# Shaping a helical minibinder against a DUF1643 protein

The target is a DUF1643 domain-containing protein from Clostridioides. Its site consists mostly of loops, where charged and polar side chains lie among hydrophobic ones.

Target sequence: MYKNDYNKELVRGKIIITIKGNERFLLQIPYNRAKTSNEKATIIMKNPSYANANRSDQTTNRVISYIYDKFKDVGTLSIVNLFTMITPKSEELKDFIEYNNSVSWQRNKEIIKNECSNSNYIIFAWGDDVVSEHRDRENEALKIVKELKRQPYCINTLTKKGFPRHPLINKNMDFNFYKDELKRWMQERNYFI

The binder has 63 residues and meets this site with two helices.

Starting sequence: MSEELLEKIFLVIEFFFERNADTFDDVAEFYENGKMDDEDVIEVMEDFFQELLGEIEFFLENQ

Predicted starting complex, target first:
């Protein structure tokens, strides 16, 4: 049957997960490096996948691999998200955004800020979404990196719609991480690092 | 399979496609720009459907 494992060539040690009910706030991945490294990276995506401490998925494994390959000094990857709900039920789809705005948002902001403050690299990777609440969550991520004076990276270029690109599921594509286009995008929104 | 369960599985599939719609836009962009060839597109689609199967499995395990 279908199975999603963490790649033990890339991942070694204790995977940390911060979860409450059907919400995931943090998935922290210890890398398998030849030399121990205290360098950290934080990637901010849109929604958590179903990956946890015992089970991965293809999106999570792709993210793990991209950061492992391109930031060779990173020993720990923190995966955080603008929204925390792992999988909304069909009856709750239209309420999904409203739910995330009420109880969990303050906790999620604090966790994102803490992980970013402890990281040498911050990556924006939440993809396209034009609903107004998505923009509020984007603005909080921008405020966090401005406060920390840390210029984030994006994956390749911004999307055609002008958002930080979500990781593409393709192991063979040569992805790189960039600051310049994202910096201009942030400056257009009055966020200067 | 009950009608109710089948209906929920179809909703899981619909959600998965909606949540991953920008993946298709990215694939089209990179294919048009020559950054992906035919084999890359096929690989992405295979990985995409494998992830969909994982979503369905996760849903069934958590009924």
């Amino acid at each position: 049957m279908y199975k999603n494992d963490y790649n033990k060539e890339l991942v070694r040690g204790k995977i940390i997960i911060t979860i409450k009910g059907n919400e995931r706030f943090l998935l922290q991945i210890p890398y398998n490096r030849a030399k121990t490294s205290n360098e950290k990276a934080t990637i901010i995506m849109k929604n958590p996948s179903y990956a946890n401490a015992n089970r991965s998925d293809q999106t999570t494994n792709r993210v793990i691999s991209y950061i492992y390959d391109k930031f060779k000094d990173v020993g720990t990857l923190s995966i955080v998200n603008l929204f925390t709900m792992i999988t909304p039920k069909s009856e709750e789809l239209k309420d999904f955004i409203e739910y995330n705005n009420s109880v969990s948002w303050q906790r999620n902001k604090e966790i994102i800020k803490n992980e970013c403050s402890n990281s040498n690299y911050i990556i924006f990777a939440w993809g396209d979404d034009v609903v107004s609440e998505h923009r509020d969550r984007e603005n909080e991520a921008l405020k966090i990196v401005k406060e920390l004076k840390r210029q984030p990276y994006c994956i390749n270029t911004l999307t055609k719609k002008g958002f930080p690109r979500h990781p593409l599921i393709n192991k063979n594509m040569d992805f790189n991480f960039y600051k310049d286009e994202l910096k201009r995008w942030m400056q257009e929104r009055n966020y200067f690092i | 399979m009950s009608e109710e369960l089948l209906e929920k599985i179809f909703l899981v599939i619909e959600f998965f496609f909606e949540r991953n719609a920008d993946t298709f836009d990215d694939v089209a962009e990179f294919y048009e720009n020559g950054k992906m060839d035919d084999e890359d597109v096929i690989e992405v689609m295979e990985d995409f459907f494998q992830e969909l199967l994982g979503e369905i499995e996760f849903f069934l395990e958590n009924q």

All structures and binding outcomes here are computed predictions, not measurements. Each design is compared with the parent sequence, meaning the best one so far.

## The ends of the helices nearest the connecting loop

The first design combines F30L in helix 1 with D40E in helix 2. Relative to the parent sequence, the pair makes the predicted interaction far weaker. Binder Phe30 originally rests against target Arg165, Leu168 and Met173, while binder Asp40 makes a backbone hydrogen bond to target Asn170. The mutant cannot be placed reliably, so its contacts are unknown, and both mutations are dropped.

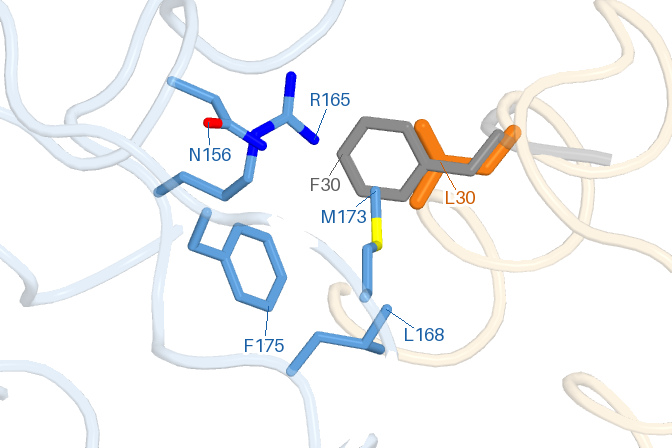
F30L overlaid on the parent's pose, with the old side chain gray, the new one orange, and target Asn156, Arg165, Leu168, Met173 and Phe175 blue. These views use one predicted model apiece and draw its polar contacts as dashes; some don't hold up in repeat predictions, and the text doesn't count them.

The predicted outcome of F30L alone is a loss of engagement, again with no dependable binding geometry. Leucine is still hydrophobic, but probably cannot cover the patch as a broad aromatic ring does. The milder loss suggests that D40E added harm in the previous design. Phe30 stays.

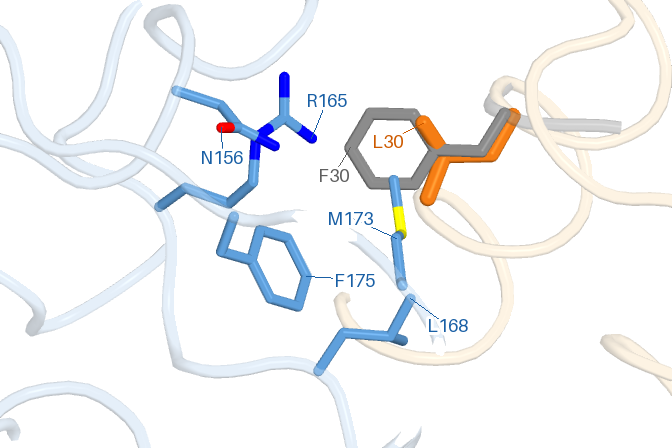
F30L overlaid on the parent's pose beside target Asn156, Arg165, Leu168, Met173 and Phe175.

## Along the two helical faces

D22K with D47N is predicted to impair binding severely. In the parent, Asp22 of helix 1 hydrogen-bonds to the backbone of target Asp128, and Asp47 of helix 2 forms a salt bridge with target Arg62 and touches Ile169. The mutant has no trustworthy placement and is set aside. Removing acids may suit this basic site poorly, though either mutation could be responsible.

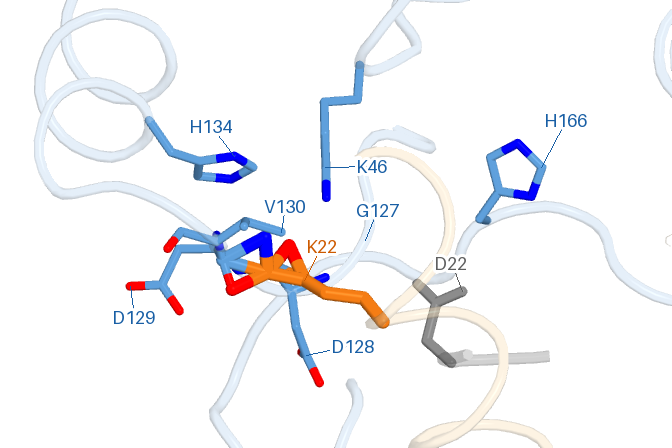
D22K among target Lys46, Gly127, Asp128, Asp129, Val130, His134 and His166.

Compared with the parent sequence, V44L weakens the modelled interaction. Binder Val44, in helix 2, sits against target Leu168 and Asn170, whereas the leucine version finds no convincing fit. The space may be too tight for a longer side chain, and valine is retained.

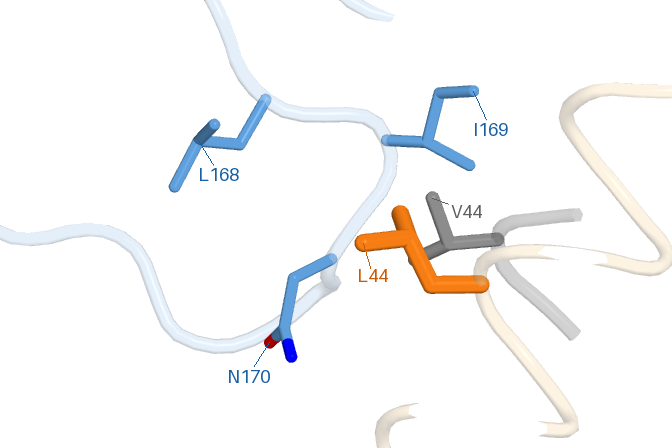
V44L beside target Leu168, Ile169 and Asn170.

For F58N with E61W, the expected result is a loss of engagement. Near the end of helix 2, binder Phe58 lies against target Tyr50 and binder Glu61 pairs with target Arg55. The mutations remove the ring and the charge behind those contacts, a plausible cost, but the new arrangement is too uncertain to inspect. Neither is kept.

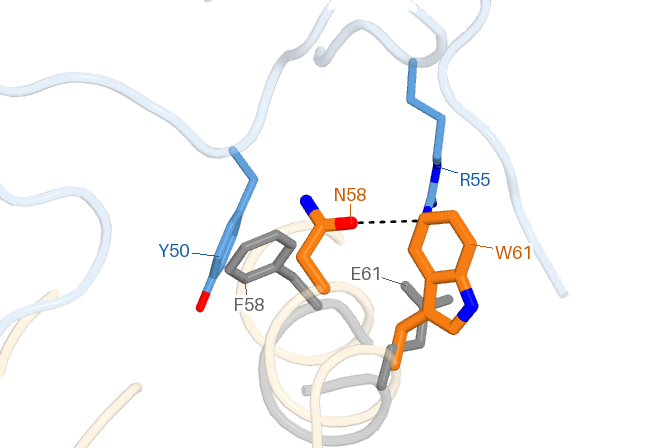
F58N and E61W with target Tyr50 and Arg55.

R19M with F59N brings a predicted improvement. Binder Arg19, in helix 1, only grazes target Ile86; methionine instead nestles against target Lys46, Asn47 and Phe96, with a backbone hydrogen bond to Lys46. A neutral, flexible chain plausibly suits a spot beside lysine better than another positive charge. In helix 2, Asn59 meets target Thr87, where Phe59 had no lasting partner. Binder Asp40 and Val44 also gain contacts with target Lys171 and Ile169, respectively. The credit cannot be divided, and both mutations enter the parent sequence.

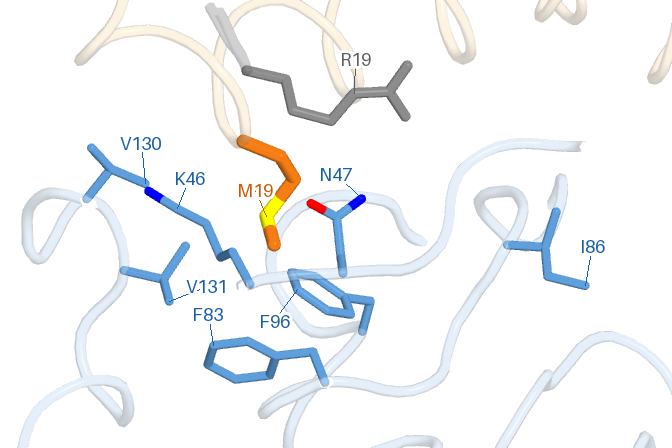
R19M among target Lys46, Asn47, Phe83, Ile86, Phe96, Val130 and Val131.

## Around target Arg165 and Tyr50

Relative to this new parent, E29F makes predicted binding weaker. Binder Glu29, in helix 1, lies along target Lys160 and forms a salt bridge with Arg165, while phenylalanine merely brushes target Thr157 and Arg165. Gains elsewhere, including a hydrogen bond from binder Gln50 to target Gln58, apparently fail to repay the lost charge pair. Glu29 remains.

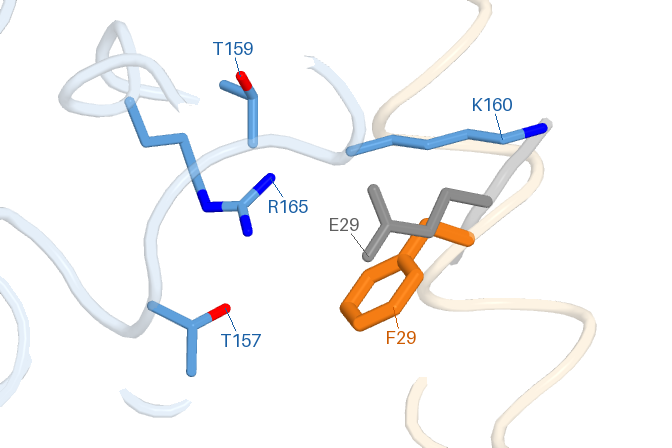
E29F near target Thr157, Thr159, Lys160 and Arg165.

The computed outcome of E18I with F58H is essentially no change. Binder position 18, in helix 1, only skims the target around Val130 with either side chain. Binder His58 holds on to target Tyr50 but gives up the Ile86 and Thr87 contacts that Phe58 now makes. Another flat ring may be adequate here, unless the mutations offset each other. The parent sequence stands.

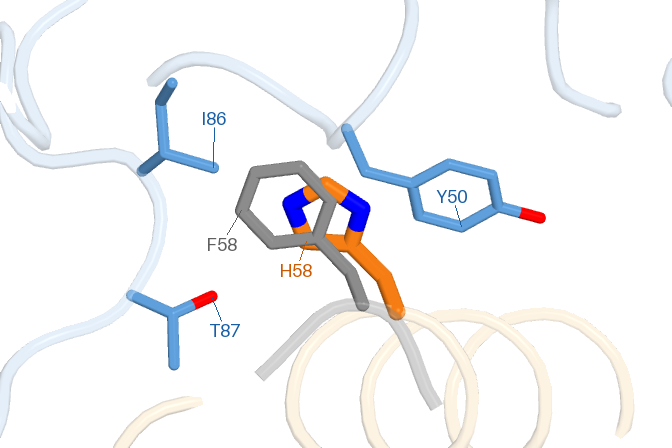
F58H beside target Tyr50, Ile86 and Thr87.

F30L, now made alongside Met19 and Asn59, gives a large predicted impairment. Binder Phe30 covers target Arg165 and Leu168 in this parent, and with leucine the binder again lacks a well-defined position. The ring seems to matter in both backgrounds, and it stays.

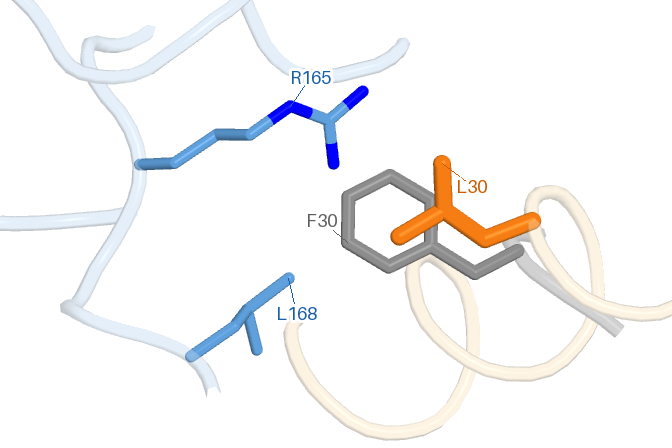
F30L with target Arg165 and Leu168.

Together, E57N and N59L make the modelled interaction weaker than the parent's. Binder Asn57 leans on and hydrogen-bonds to target Tyr2, which Glu57 hardly reached, but binder Leu59 loses the contact with target Thr87. Binder Asp40 and Glu51 also lose packing against target Lys171 and Asp57, respectively, although Glu51 gains a hydrogen bond to target Thr59. Binder position 59 may prefer a small polar group, but this pair cannot establish that. Both mutations are discarded.

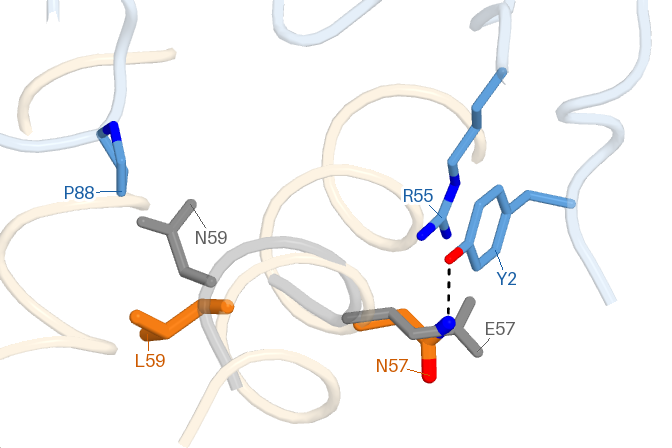
E57N and N59L, with the parent overlaid on the new pose, near target Tyr2, Arg55 and Pro88.

The expected effect of D40Y with F58Y is a large loss of engagement. Binder Asp40 now touches target Ile169 and forms a salt bridge with Lys171, which tyrosine cannot reproduce. At binder position 58, an added hydroxyl might crowd target Tyr50, Ile86 or Thr87. With no reliable structure for the mutant, the cause stays open, and neither mutation is kept.

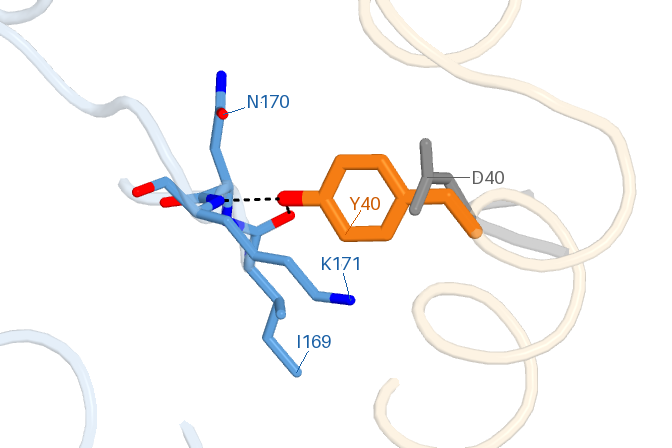
D40Y beside target Ile169, Asn170 and Lys171.

G54Y is predicted to impair binding. Binder Gly54, in helix 2, scarcely reaches target Tyr2 and Tyr50, and tyrosine presses against both. However, binder Val44 loses its packing with target Ile169, binder Glu51 its packing with target Asp57, and binder Glu61 its salt bridge with target Arg55. The added bulk may shift the whole helix. Glycine is retained.

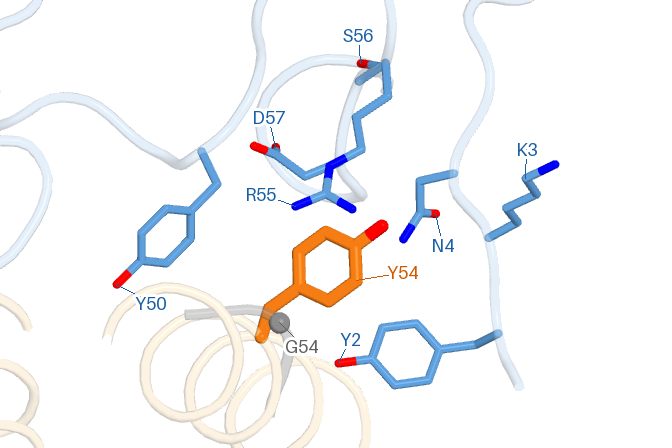
G54Y among target Tyr2, Lys3, Asn4, Tyr50, Arg55, Ser56 and Asp57.

## The middle of the interface

Relative to the parent sequence, T23Q with E51N makes the predicted interaction stronger. Binder Thr23, in helix 1, has only a glancing contact with target Leu168; the longer glutamine settles against it and hydrogen-bonds to target His166. In helix 2, Asn51 removes a negative charge close to target Asp57, keeps hydrogen bonds to the backbone of target Gln58 and Thr59, and adds one to the Thr59 side chain. Better reach and less repulsion could each contribute, and both mutations are carried forward.

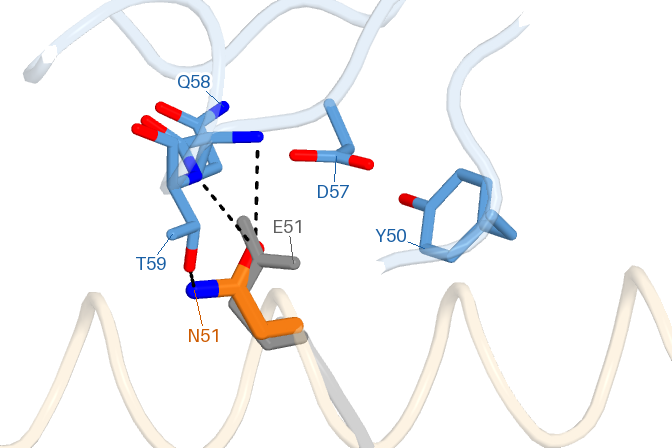
E51N with target Tyr50, Asp57, Gln58 and Thr59.

The modelled outcome of M19H with D47I is a loss of engagement. Binder His19 hydrogen-bonds to target Asn47 and touches Phe96 and Val131, but lacks methionine's contacts with target Lys46 and Phe83. Binder Ile47 lies against target Gln58 and Ile169 but forfeits the salt bridge to Arg62. Either trade could explain the decline, and the parent is unchanged.

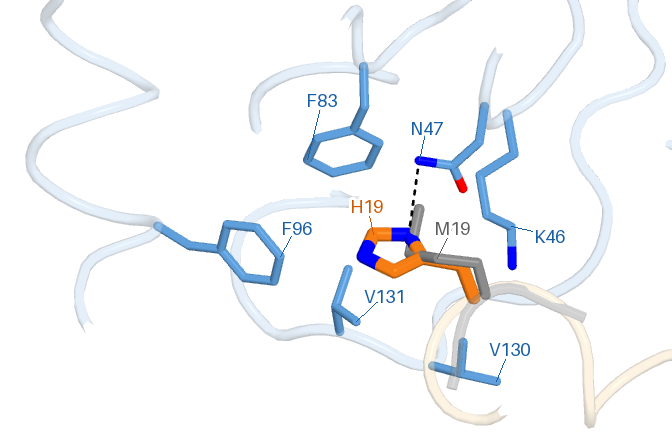
M19H among target Lys46, Asn47, Phe83, Phe96, Val130 and Val131.

## The target loop around Thr87

F15L with E61A gives a severe predicted impairment. Binder Phe15, in helix 1, spreads across target Ile86, Thr87, Pro88 and Phe96, of which leucine retains only Pro88. Binder Ala61 cannot form the salt bridge to target Arg55, and binder Asp22 loses its packing with target Val130. Reduced hydrophobic coverage and the missing charge pair may both matter. Neither mutation is kept.

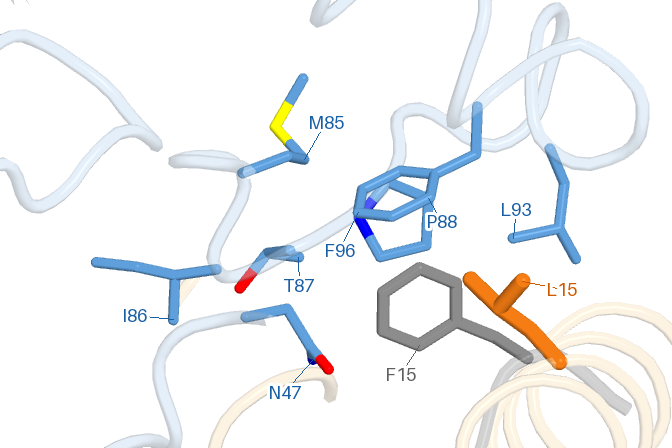
F15L near target Asn47, Met85, Ile86, Thr87, Pro88, Leu93 and Phe96.

Compared with the parent sequence, E55T makes the predicted interaction far stronger. Its own contacts do not explain this: binder Glu55, in helix 2, rests on target Thr87, whereas threonine only lightly touches target Tyr50, Ile86 and Thr87. Elsewhere, binder Phe15 gains target Met85, binder Phe58 regains target Thr87, and binder Glu18 hydrogen-bonds to target Tyr99. A shorter, neutral side chain may let its neighbours seat more closely. E55T is kept.

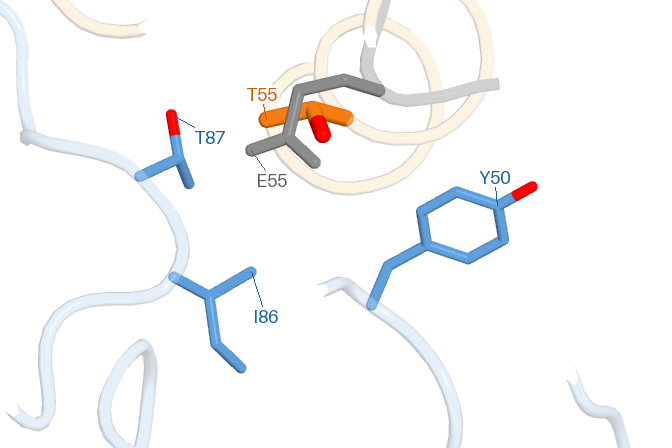
E55T beside target Tyr50, Ile86 and Thr87.

## The interface as a whole

The best design carries R19M, T23Q, E51N, E55T and F59N. It has a confidently modelled interface and is predicted to bind far better than the starting design.

Final sequence: MSEELLEKIFLVIEFFFEMNADQFDDVAEFYENGKMDDEDVIEVMEDFFQNLLGTIEFNLENQ

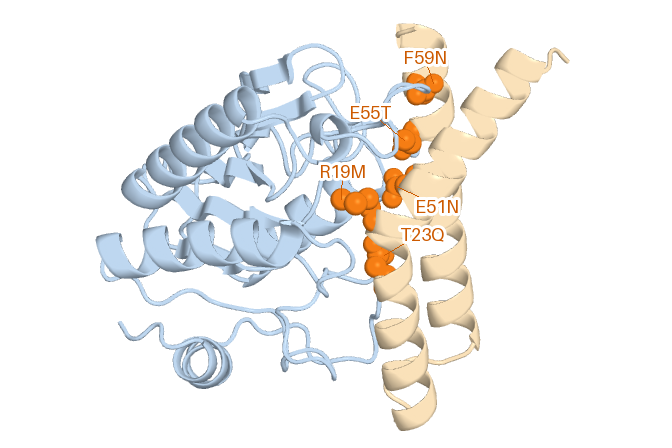
The final complex, with the target pale blue, the binder pale orange and the mutated side chains as orange spheres.

The predictions favor aromatic rings at binder positions 15, 30 and 58. Phe15 covers the target loop from Met85 to Pro88, Phe30 lies on target Arg165, Leu168 and Met173, and Phe58 meets target Tyr50. Of these, only Phe30 is tested alone. They also favor flexible, neutral Met19 beside target Lys46 and Phe83, and compact Val44 against target Leu168.

Acids are favored opposite the target's basic residues: binder Asp22 with Lys46, Asp26 and Glu29 with Arg165, Asp47 with Arg62, and Glu57 or Glu61 with Arg55. Neutral polar groups are favored at binder positions 23, 51 and 59, hydrogen-bonding to target His166, Thr59 and Thr87, respectively, along with a small threonine at binder position 55. The predictions argue against replacing Phe30 with leucine, giving up salt bridges for hydrophobic side chains, or adding bulk at binder positions 44 and 54.